# Fitting a helical minibinder to a polyketide cyclase family protein

Our starting design is a three-helix minibinder, set against a protein of the polyketide cyclase/dehydrase and lipid transport family from Nitrosopumilaceae.

Here is the target: MQISHSEQINATFEILWILLLDKVQHPDNTIKEITHVEVLQKYDDGILRQMHTLGMTIRERITIDEQNKIIRFDLIENPMFTGYFINKIEDSDEKLTLIYEQNWIPITPQARELETKFPQILIKGVQEMKELAEKQ

And here is the starting binder: DDDDDDEEDEEIAELQRFAKRLYNLLLRRSEENGSESLKEIAEELYDEYLDAYKDYKKAKKSGDKKKRKKARKNLKNALIFFKWAAFLILRIL

Here is the predicted structure of the unmutated complex.
């Protein structure tokens, strides 16, 4: 299922970009007790990251493209989904827009049942980052 | 078999403990970030899990083994959804 949500952000590009990068470059210490993060490989444009969290193992190829204002997360060898997640910023003279796009293809019948609930999670994710950026 | 029932009861208890722990972790992060959006979705996710748990309890009380088996599967799926939703939230927040 391909889904997208966007919101106008009352903050600067620099603030929003730093917050998006922080999720990639500095694993969140507040969930440390349930999460173990490994950087399996470093590249010029990003990393290969594996997270052991919530009883799951999730490997992602993460690509950072500051020129196009995109951070892309490709799922690698995941047993339930294949595909990508994108954080994108549209920066114009009049407004800053944050876009999250998710295109995960279910591999199993269980994953197909679960994906129907992801649109509301995407909306809340953009709203959370908006709240965080606007409080800076 | 009594052994099967005891094993299932312990499995369900583990699901309940994990779901509560996950909910409390999301609430704690909501407080740390000052995020009403994270609090709202943590409550919605936990309520959806608890609805599935309530349905399981009703099915178990009914004595209908087919309903019990289906409700147990649905409860496990509700927790898996909660985990995936939490991962998405934590990764992008």
């Amino acid at each position: 299922m391909q889904i997208s949500h966007s919101e106008q952000i009352n903050a600067t590009f620099e603030i929003l970009w730093i917050l998006l990068l922080d999720k990639v470059q500095h694993p969140d210490n507040t969930i440390k007790e349930i999460t173990h993060v490994e950087v399996l490989q470093k590249y010029d444009d990003g990393i290969l990251r594996q997270m052991h969290t919530l009883g799951m193992t999730i490997r992602e190829r993460i690509t950072i493209d500051e020129q196009n204002k995109i951070i892309r997360f490709d799922l690698i060898e995941n047993p339930m989904f294949t595909g990508y997640f994108i954080n994108k910023i549209e920066d114009s003279d009049e407004k800053l827009t944050l876009i999250y796009e998710q295109n995960w293809i279910p591999i199993t019948p269980q994953a197909r049942e679960l994906e129907t609930k992801f649109p509301q999670i995407l909306i809340k994710g953009v709203q959370e980052m908006k709240e965080l950026a606007e409080k800076q | 078999d009594d052994d099967d029932d005891d094993e299932e009861d312990e499995e369900i208890a583990e699901l309940q403990r994990f779901a509560k722990r996950l909910y409390n972790l999301l609430l704690r992060r909501s407080e740390e970030n000052g995020s009403e959006s994270l609090k709202e979705i943590a409550e919605e996710l936990y309520d959806e899990y608890l609805d599935a748990y309530k349905d399981y309890k009703k099915a178990k009380k009914s004595g209908d083994k087919k309903k019990r088996k289906k409700a147990r599967k649905n409860l496990k799926n509700a927790l898996i959804f909660f985990k995936w939703a939490a991962f998405l939230i934590l990764r992008i927040l």

The binder's third helix lays W84, F87, L88 and I92 on a largely hydrophobic surface that includes target M56, I58, F85 and W104. Its first helix touches target L54, and its second follows the target helix bearing K117, I121 and K124.

Every structure and binding change we discuss comes from a prediction model, with nothing measured. We compare each mutant with the best design so far, which we call the template.

## 1. L25F/L90M

We compute L25F/L90M against the template, and it comes out flat for binding. Binder residue 25 trades target I34 for I31, E33 and L54, while residue 90 keeps target I31 and adds I34 and T53. Touching more residues brings no clear gain, so the template stays.

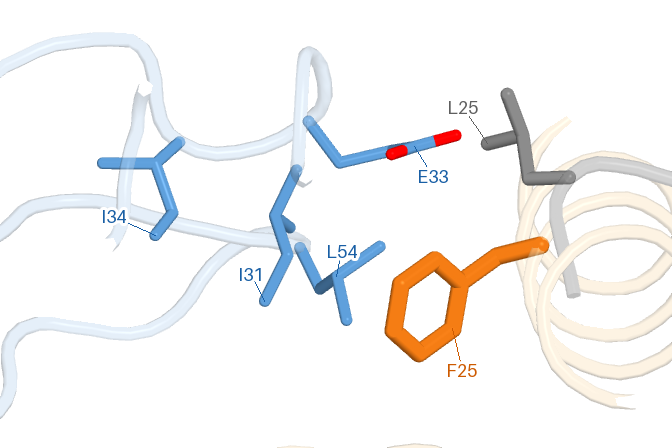
L25F near target I31, E33, I34 and L54, with the old side chain gray, the new one orange and target residues blue. These views use one predicted model apiece and draw its polar contacts as dashes; a bond that most other predictions lack is treated as absent in the text.

## 2. W84Y

The W84Y mutant is predicted to bind more avidly than the template. The tryptophan lay against target M56, I58, N78, M80, F81, W104 and L114; the tyrosine touches M56, I58, P79 and M80. The pose shifts, and binder R29 gains a salt bridge to target E128. Perhaps the smaller ring lets the whole binder settle differently. This becomes our template.

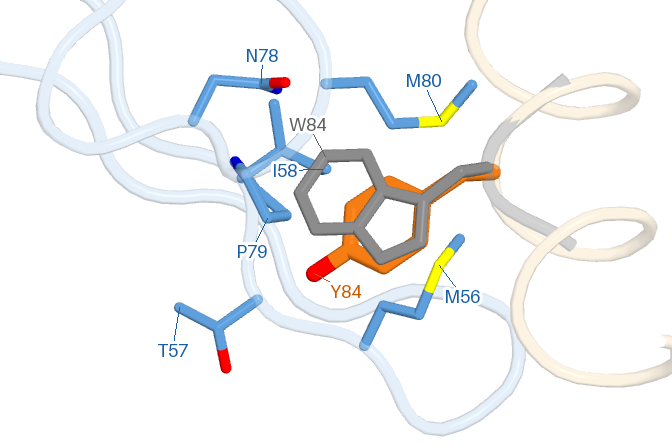
W84Y among target M56, I58, P79 and M80, with the old binder laid onto the new pose.

## 3. F81Q

F81Q makes the predicted interaction much weaker. The binder's phenylalanine covered target M80, Q110 and L114. Glutamine hydrogen-bonds to target E113 and the Q110 backbone, but leaves M80 and L114. Those bonds apparently cannot replace the nonpolar packing, and we keep the phenylalanine.

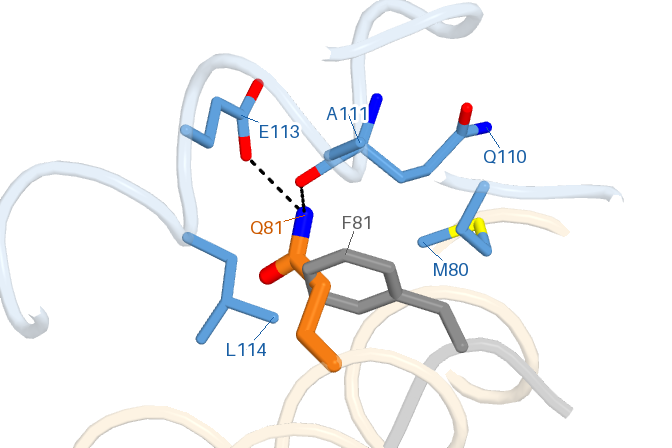
F81Q beside target M80, Q110, E113 and L114.

## 4. F18Y/L88N

With F18Y/L88N, predicted affinity falls sharply. Binder residue 18 stays on target L54 and adds a hydrogen bond to its backbone. Residue 88 moves from target F81 and W104 to W104 and F118. A polar amide among aromatic rings is a plausible liability, though we cannot separate the swaps. Neither is kept.

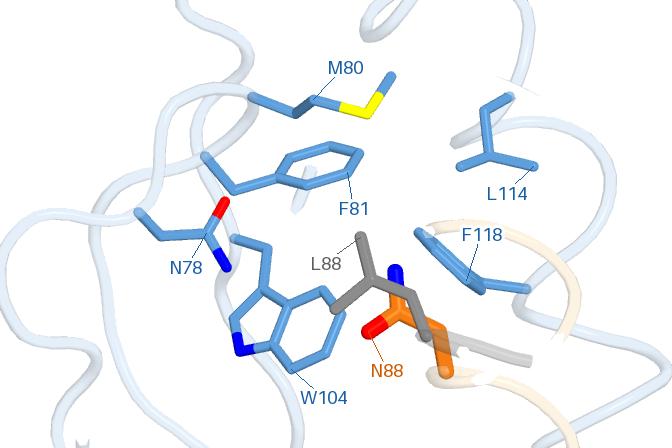
L88N near target F81, W104 and F118.

## 5. E48S/K83Q

Following E48S/K83Q, the modelled complex is far less stable. Serine removes a like-charge encounter with target E113, and glutamine keeps the lysine's contact with target M56 while hydrogen-bonding to the L54 backbone. Both sound helpful, yet the pose shifts and binder R29 and N33 lose their bonds to target E128. We drop the pair.

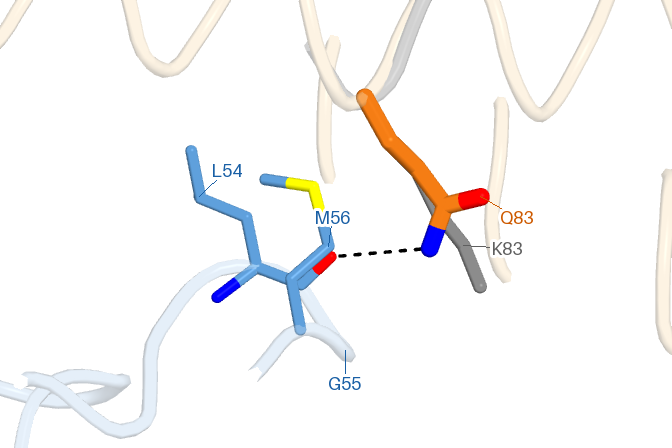
K83Q by target L54, G55 and M56, with the old binder laid onto the new pose.

## 6. K83R

Applied to the template, K83R is predicted to disfavor binding strongly. The lysine rested on target M56; arginine also reaches L54 and hydrogen-bonds to the G55 backbone. The pose shifts, pulling binder N33 and S35 off target K124. The charge is unchanged, so arginine's size or bonding geometry may be responsible. Lysine stays.

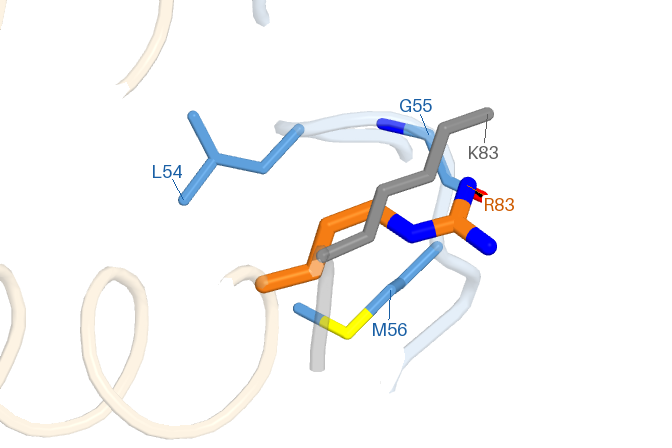
K83R against target L54, G55 and M56.

## 7. N33A/I92V

Computed against the template, N33A/I92V is negative for binding. Alanine gives up the asparagine's hydrogen bond to target E128 and its contact with K124. Valine touches target I121 and G125, but loses the isoleucine's reach to Q102, W104, F118 and L122. Either truncation could be costly, and we carry neither forward.

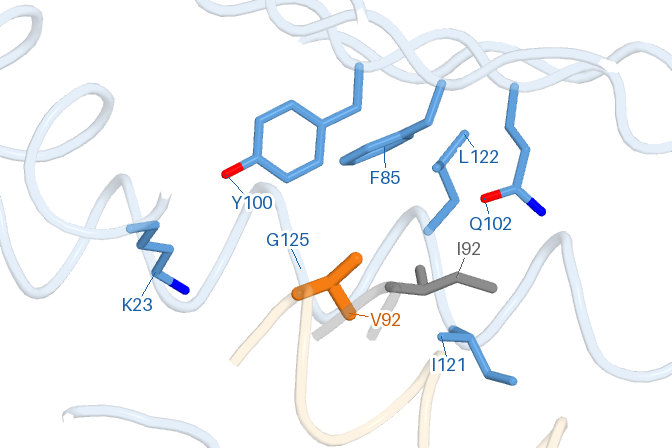
I92V near target Q102, I121, L122 and G125.

## 8. S37K/I41W

The S37K/I41W mutant is expected to bind far less avidly. Binder residue 37 still touches target Q120, and residue 41 adds Q120 to its contacts with target K117 and I121. Elsewhere, the binder's R29 salt bridge disappears. A bulky ring or an extra positive charge may sit poorly along this lysine-bearing target helix. The template stands.

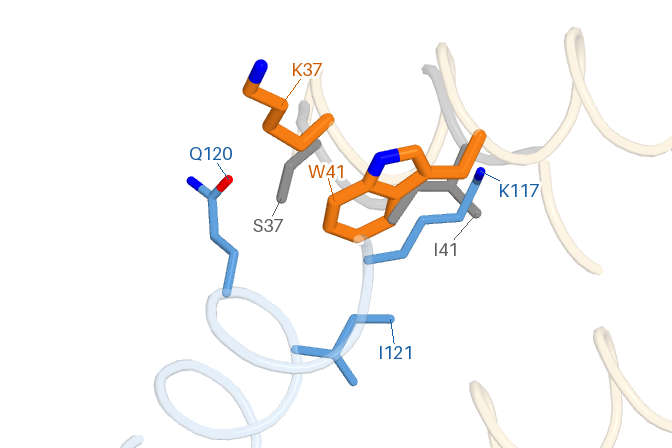
I41W and S37K facing target K117, Q120 and I121.

## 9. L22I

Relative to the template, L22I greatly weakens the predicted interaction. Leucine sat against target L54, whereas isoleucine only grazes it, and the pose shifts. These side chains are isomers, so shape probably matters: isoleucine branches closer to the backbone. We retain leucine.

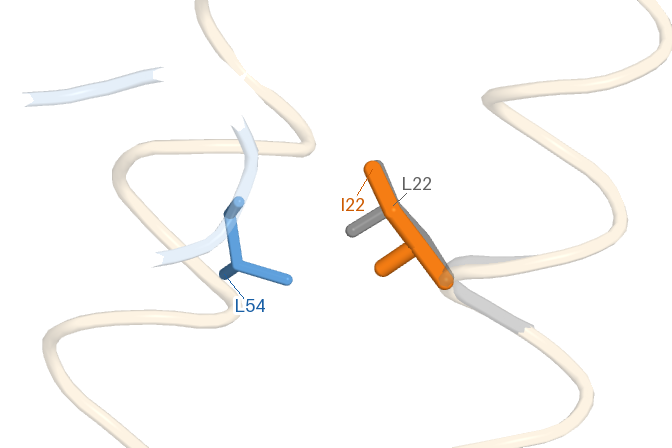
L22I beside target L54, with the old binder laid onto the new pose.

## 10. N77D/I80T

We modify the binder with N77D/I80T, and its predicted affinity rises. Neither position holds a lasting contact with the target, before or after, so the contacts do not explain the gain. Both swaps enter the template.

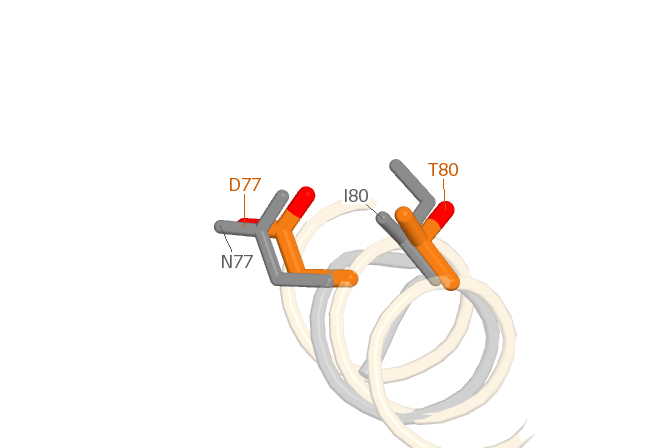
N77D and I80T, with no target residue close enough to draw.

## 11. L22R/F87V

After L22R/F87V, the modelled complex is much less stable. Arginine stays on target L54 and hydrogen-bonds to its backbone, but puts a charge where leucine offered a nonpolar surface. Valine keeps target T53, M56 and I58 and adds L54, while losing I31, I34 and M51. Either swap could be at fault, and both are set aside.

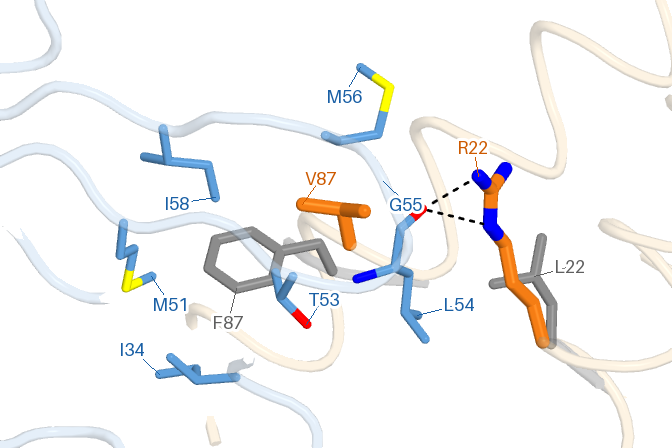
F87V and L22R around target M51, T53, L54, M56 and I58.

## 12. L93R

L93R is computed to disfavor binding heavily. The binder's terminal leucine lay against target I121 and K124, with its backbone hydrogen-bonded to target K23. Arginine only brushes K23, and the pose shifts. Lost hydrophobic contact and a positive charge near lysines could both contribute. Leucine remains.

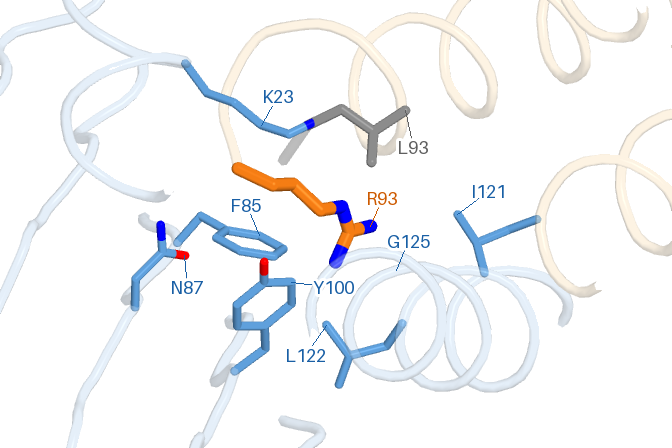
L93R near target K23 and I121, with the old binder laid onto the new pose.

## 13. F18H/K83N

Computing F18H/K83N against the template gives a positive result for binding. Each position keeps its partner, target L54 for residue 18 and target M56 for residue 83. Elsewhere, binder R29 gains a hydrogen bond to the target T30 backbone, and binder L45 meets target L114 and K117. The short asparagine may fit better than the longer side chains tried there, but histidine could equally deserve the credit. We adopt both.

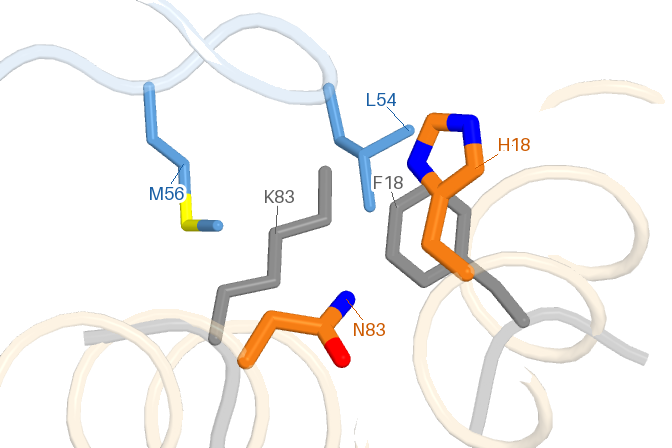
K83N and F18H beside target L54 and M56.

## 14. F87V

The F87V mutant is predicted to bind about as well as the template. Valine loses target M51 and T57 but holds T53, M56 and I58, so the ring seems dispensable. That points toward L22R as the trouble in mutant 11, although the template has since changed. With no gain, we keep F87.

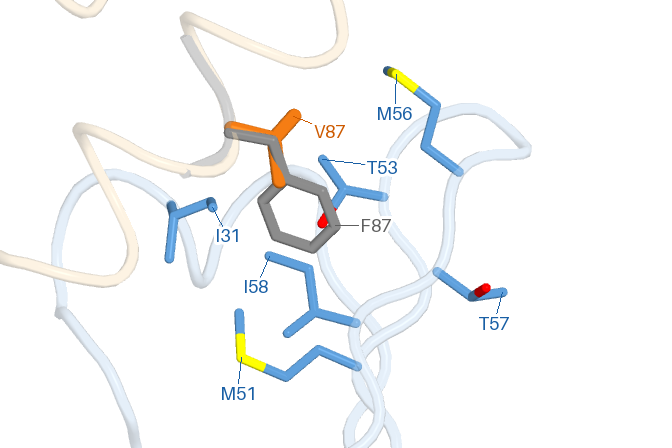
F87V over target M51, T53, M56, T57 and I58.

## 15. S35D/F87V

S35D/F87V makes the predicted interaction neither stronger nor weaker. Valine behaves as before, while aspartate turns the serine's contact with target K124 into a salt bridge. If that charge pair is exposed, competition from water may leave little net benefit. The template is unchanged.

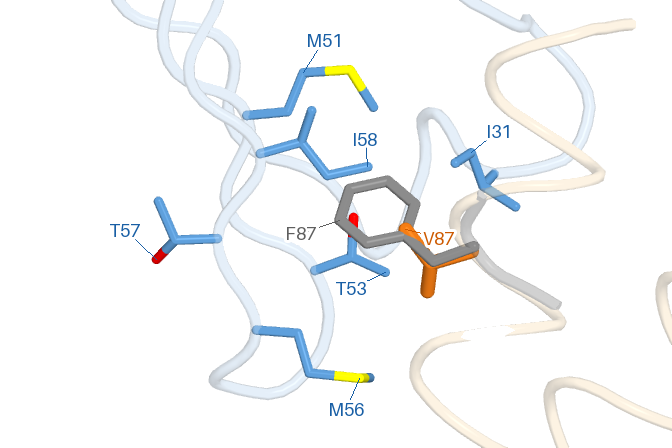
F87V from this pair, near target T53, M56 and I58.

## 16. N33K/F87V

With N33K/F87V, predicted affinity holds steady. Valine again rests on target T53, M56 and I58. Lysine touches target E128 without the asparagine's hydrogen bond, and forms no salt bridge. That hydrogen bond therefore looks optional here. We take neither swap.

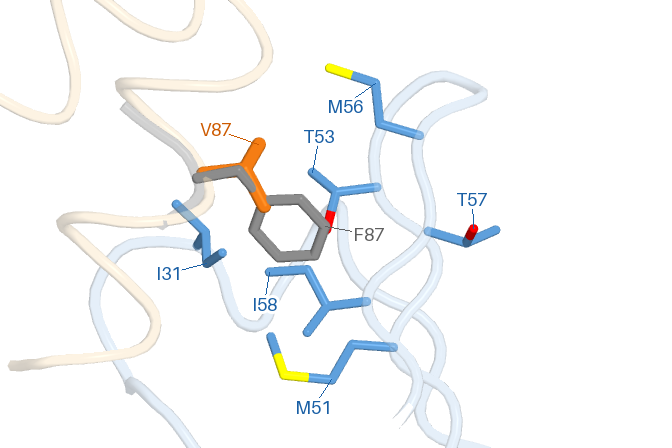
F87V from this pair, with target M51, T53, M56 and I58 nearby.

## 17. S37E/A78T

Following S37E/A78T, the modelled complex is about equally stable. Glutamate touches target Q120 as serine did, and binder residue 78 has no persistent target contact in either form. Little changes at these sites, and the template stays.

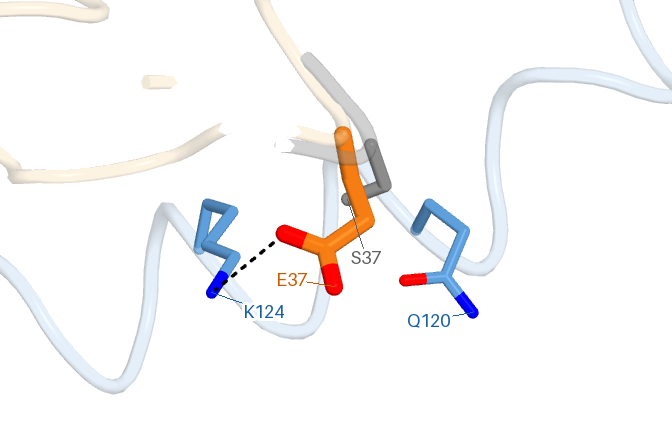
S37E near target Q120 and K124.

## What this target wants

Our best design is mutant 13, which carries F18H/N77D/I80T/K83N/W84Y. It is predicted to bind far better than the start, with a confidently modelled interface.

Its sequence is: DDDDDDEEDEEIAELQRHAKRLYNLLLRRSEENGSESLKEIAEELYDEYLDAYKDYKKAKKSGDKKKRKKARKNLKDALTFFNYAAFLILRIL

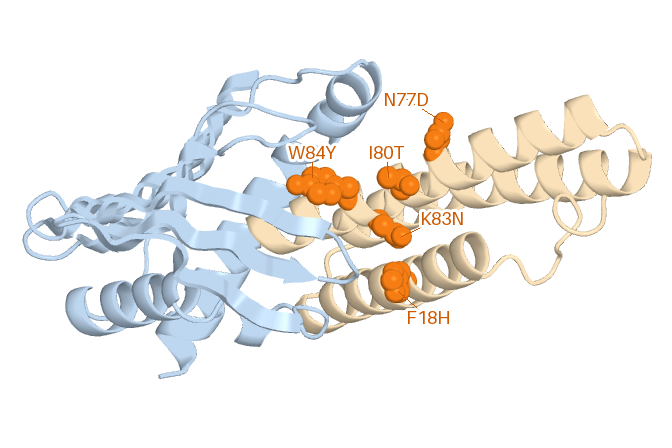
The final complex, with the target pale blue, the binder pale orange and side chains that differ from the start as orange spheres.

The predictions favor a largely hydrophobic face on the binder's third helix. Keep F81 on target M80 and L114, and prefer tyrosine to tryptophan at 84, beside target M56 and P79. Binder L88 and I92 against target W104, and I41 along target I121, also look worth keeping, though each was changed only within a pair. Position 87 accepts phenylalanine or valine.

At the edges, the predictions favor leucine at binder 22 against target L54, and at 93 against target I121. They also favor H18 together with N83, and D77 together with T80, for reasons the contacts leave open. In the final model, binder R29, E44 and R91 form salt bridges with target E128, K117 and E60, though none was tested directly.

The predictions argue against glutamine at binder 81, isoleucine at 22, and arginine at 83 or 93. And be wary of trading nonpolar packing for a hydrogen bond, or of expecting an extra contact to help by itself: in these predictions, a new local bond often comes with losses elsewhere in the interface.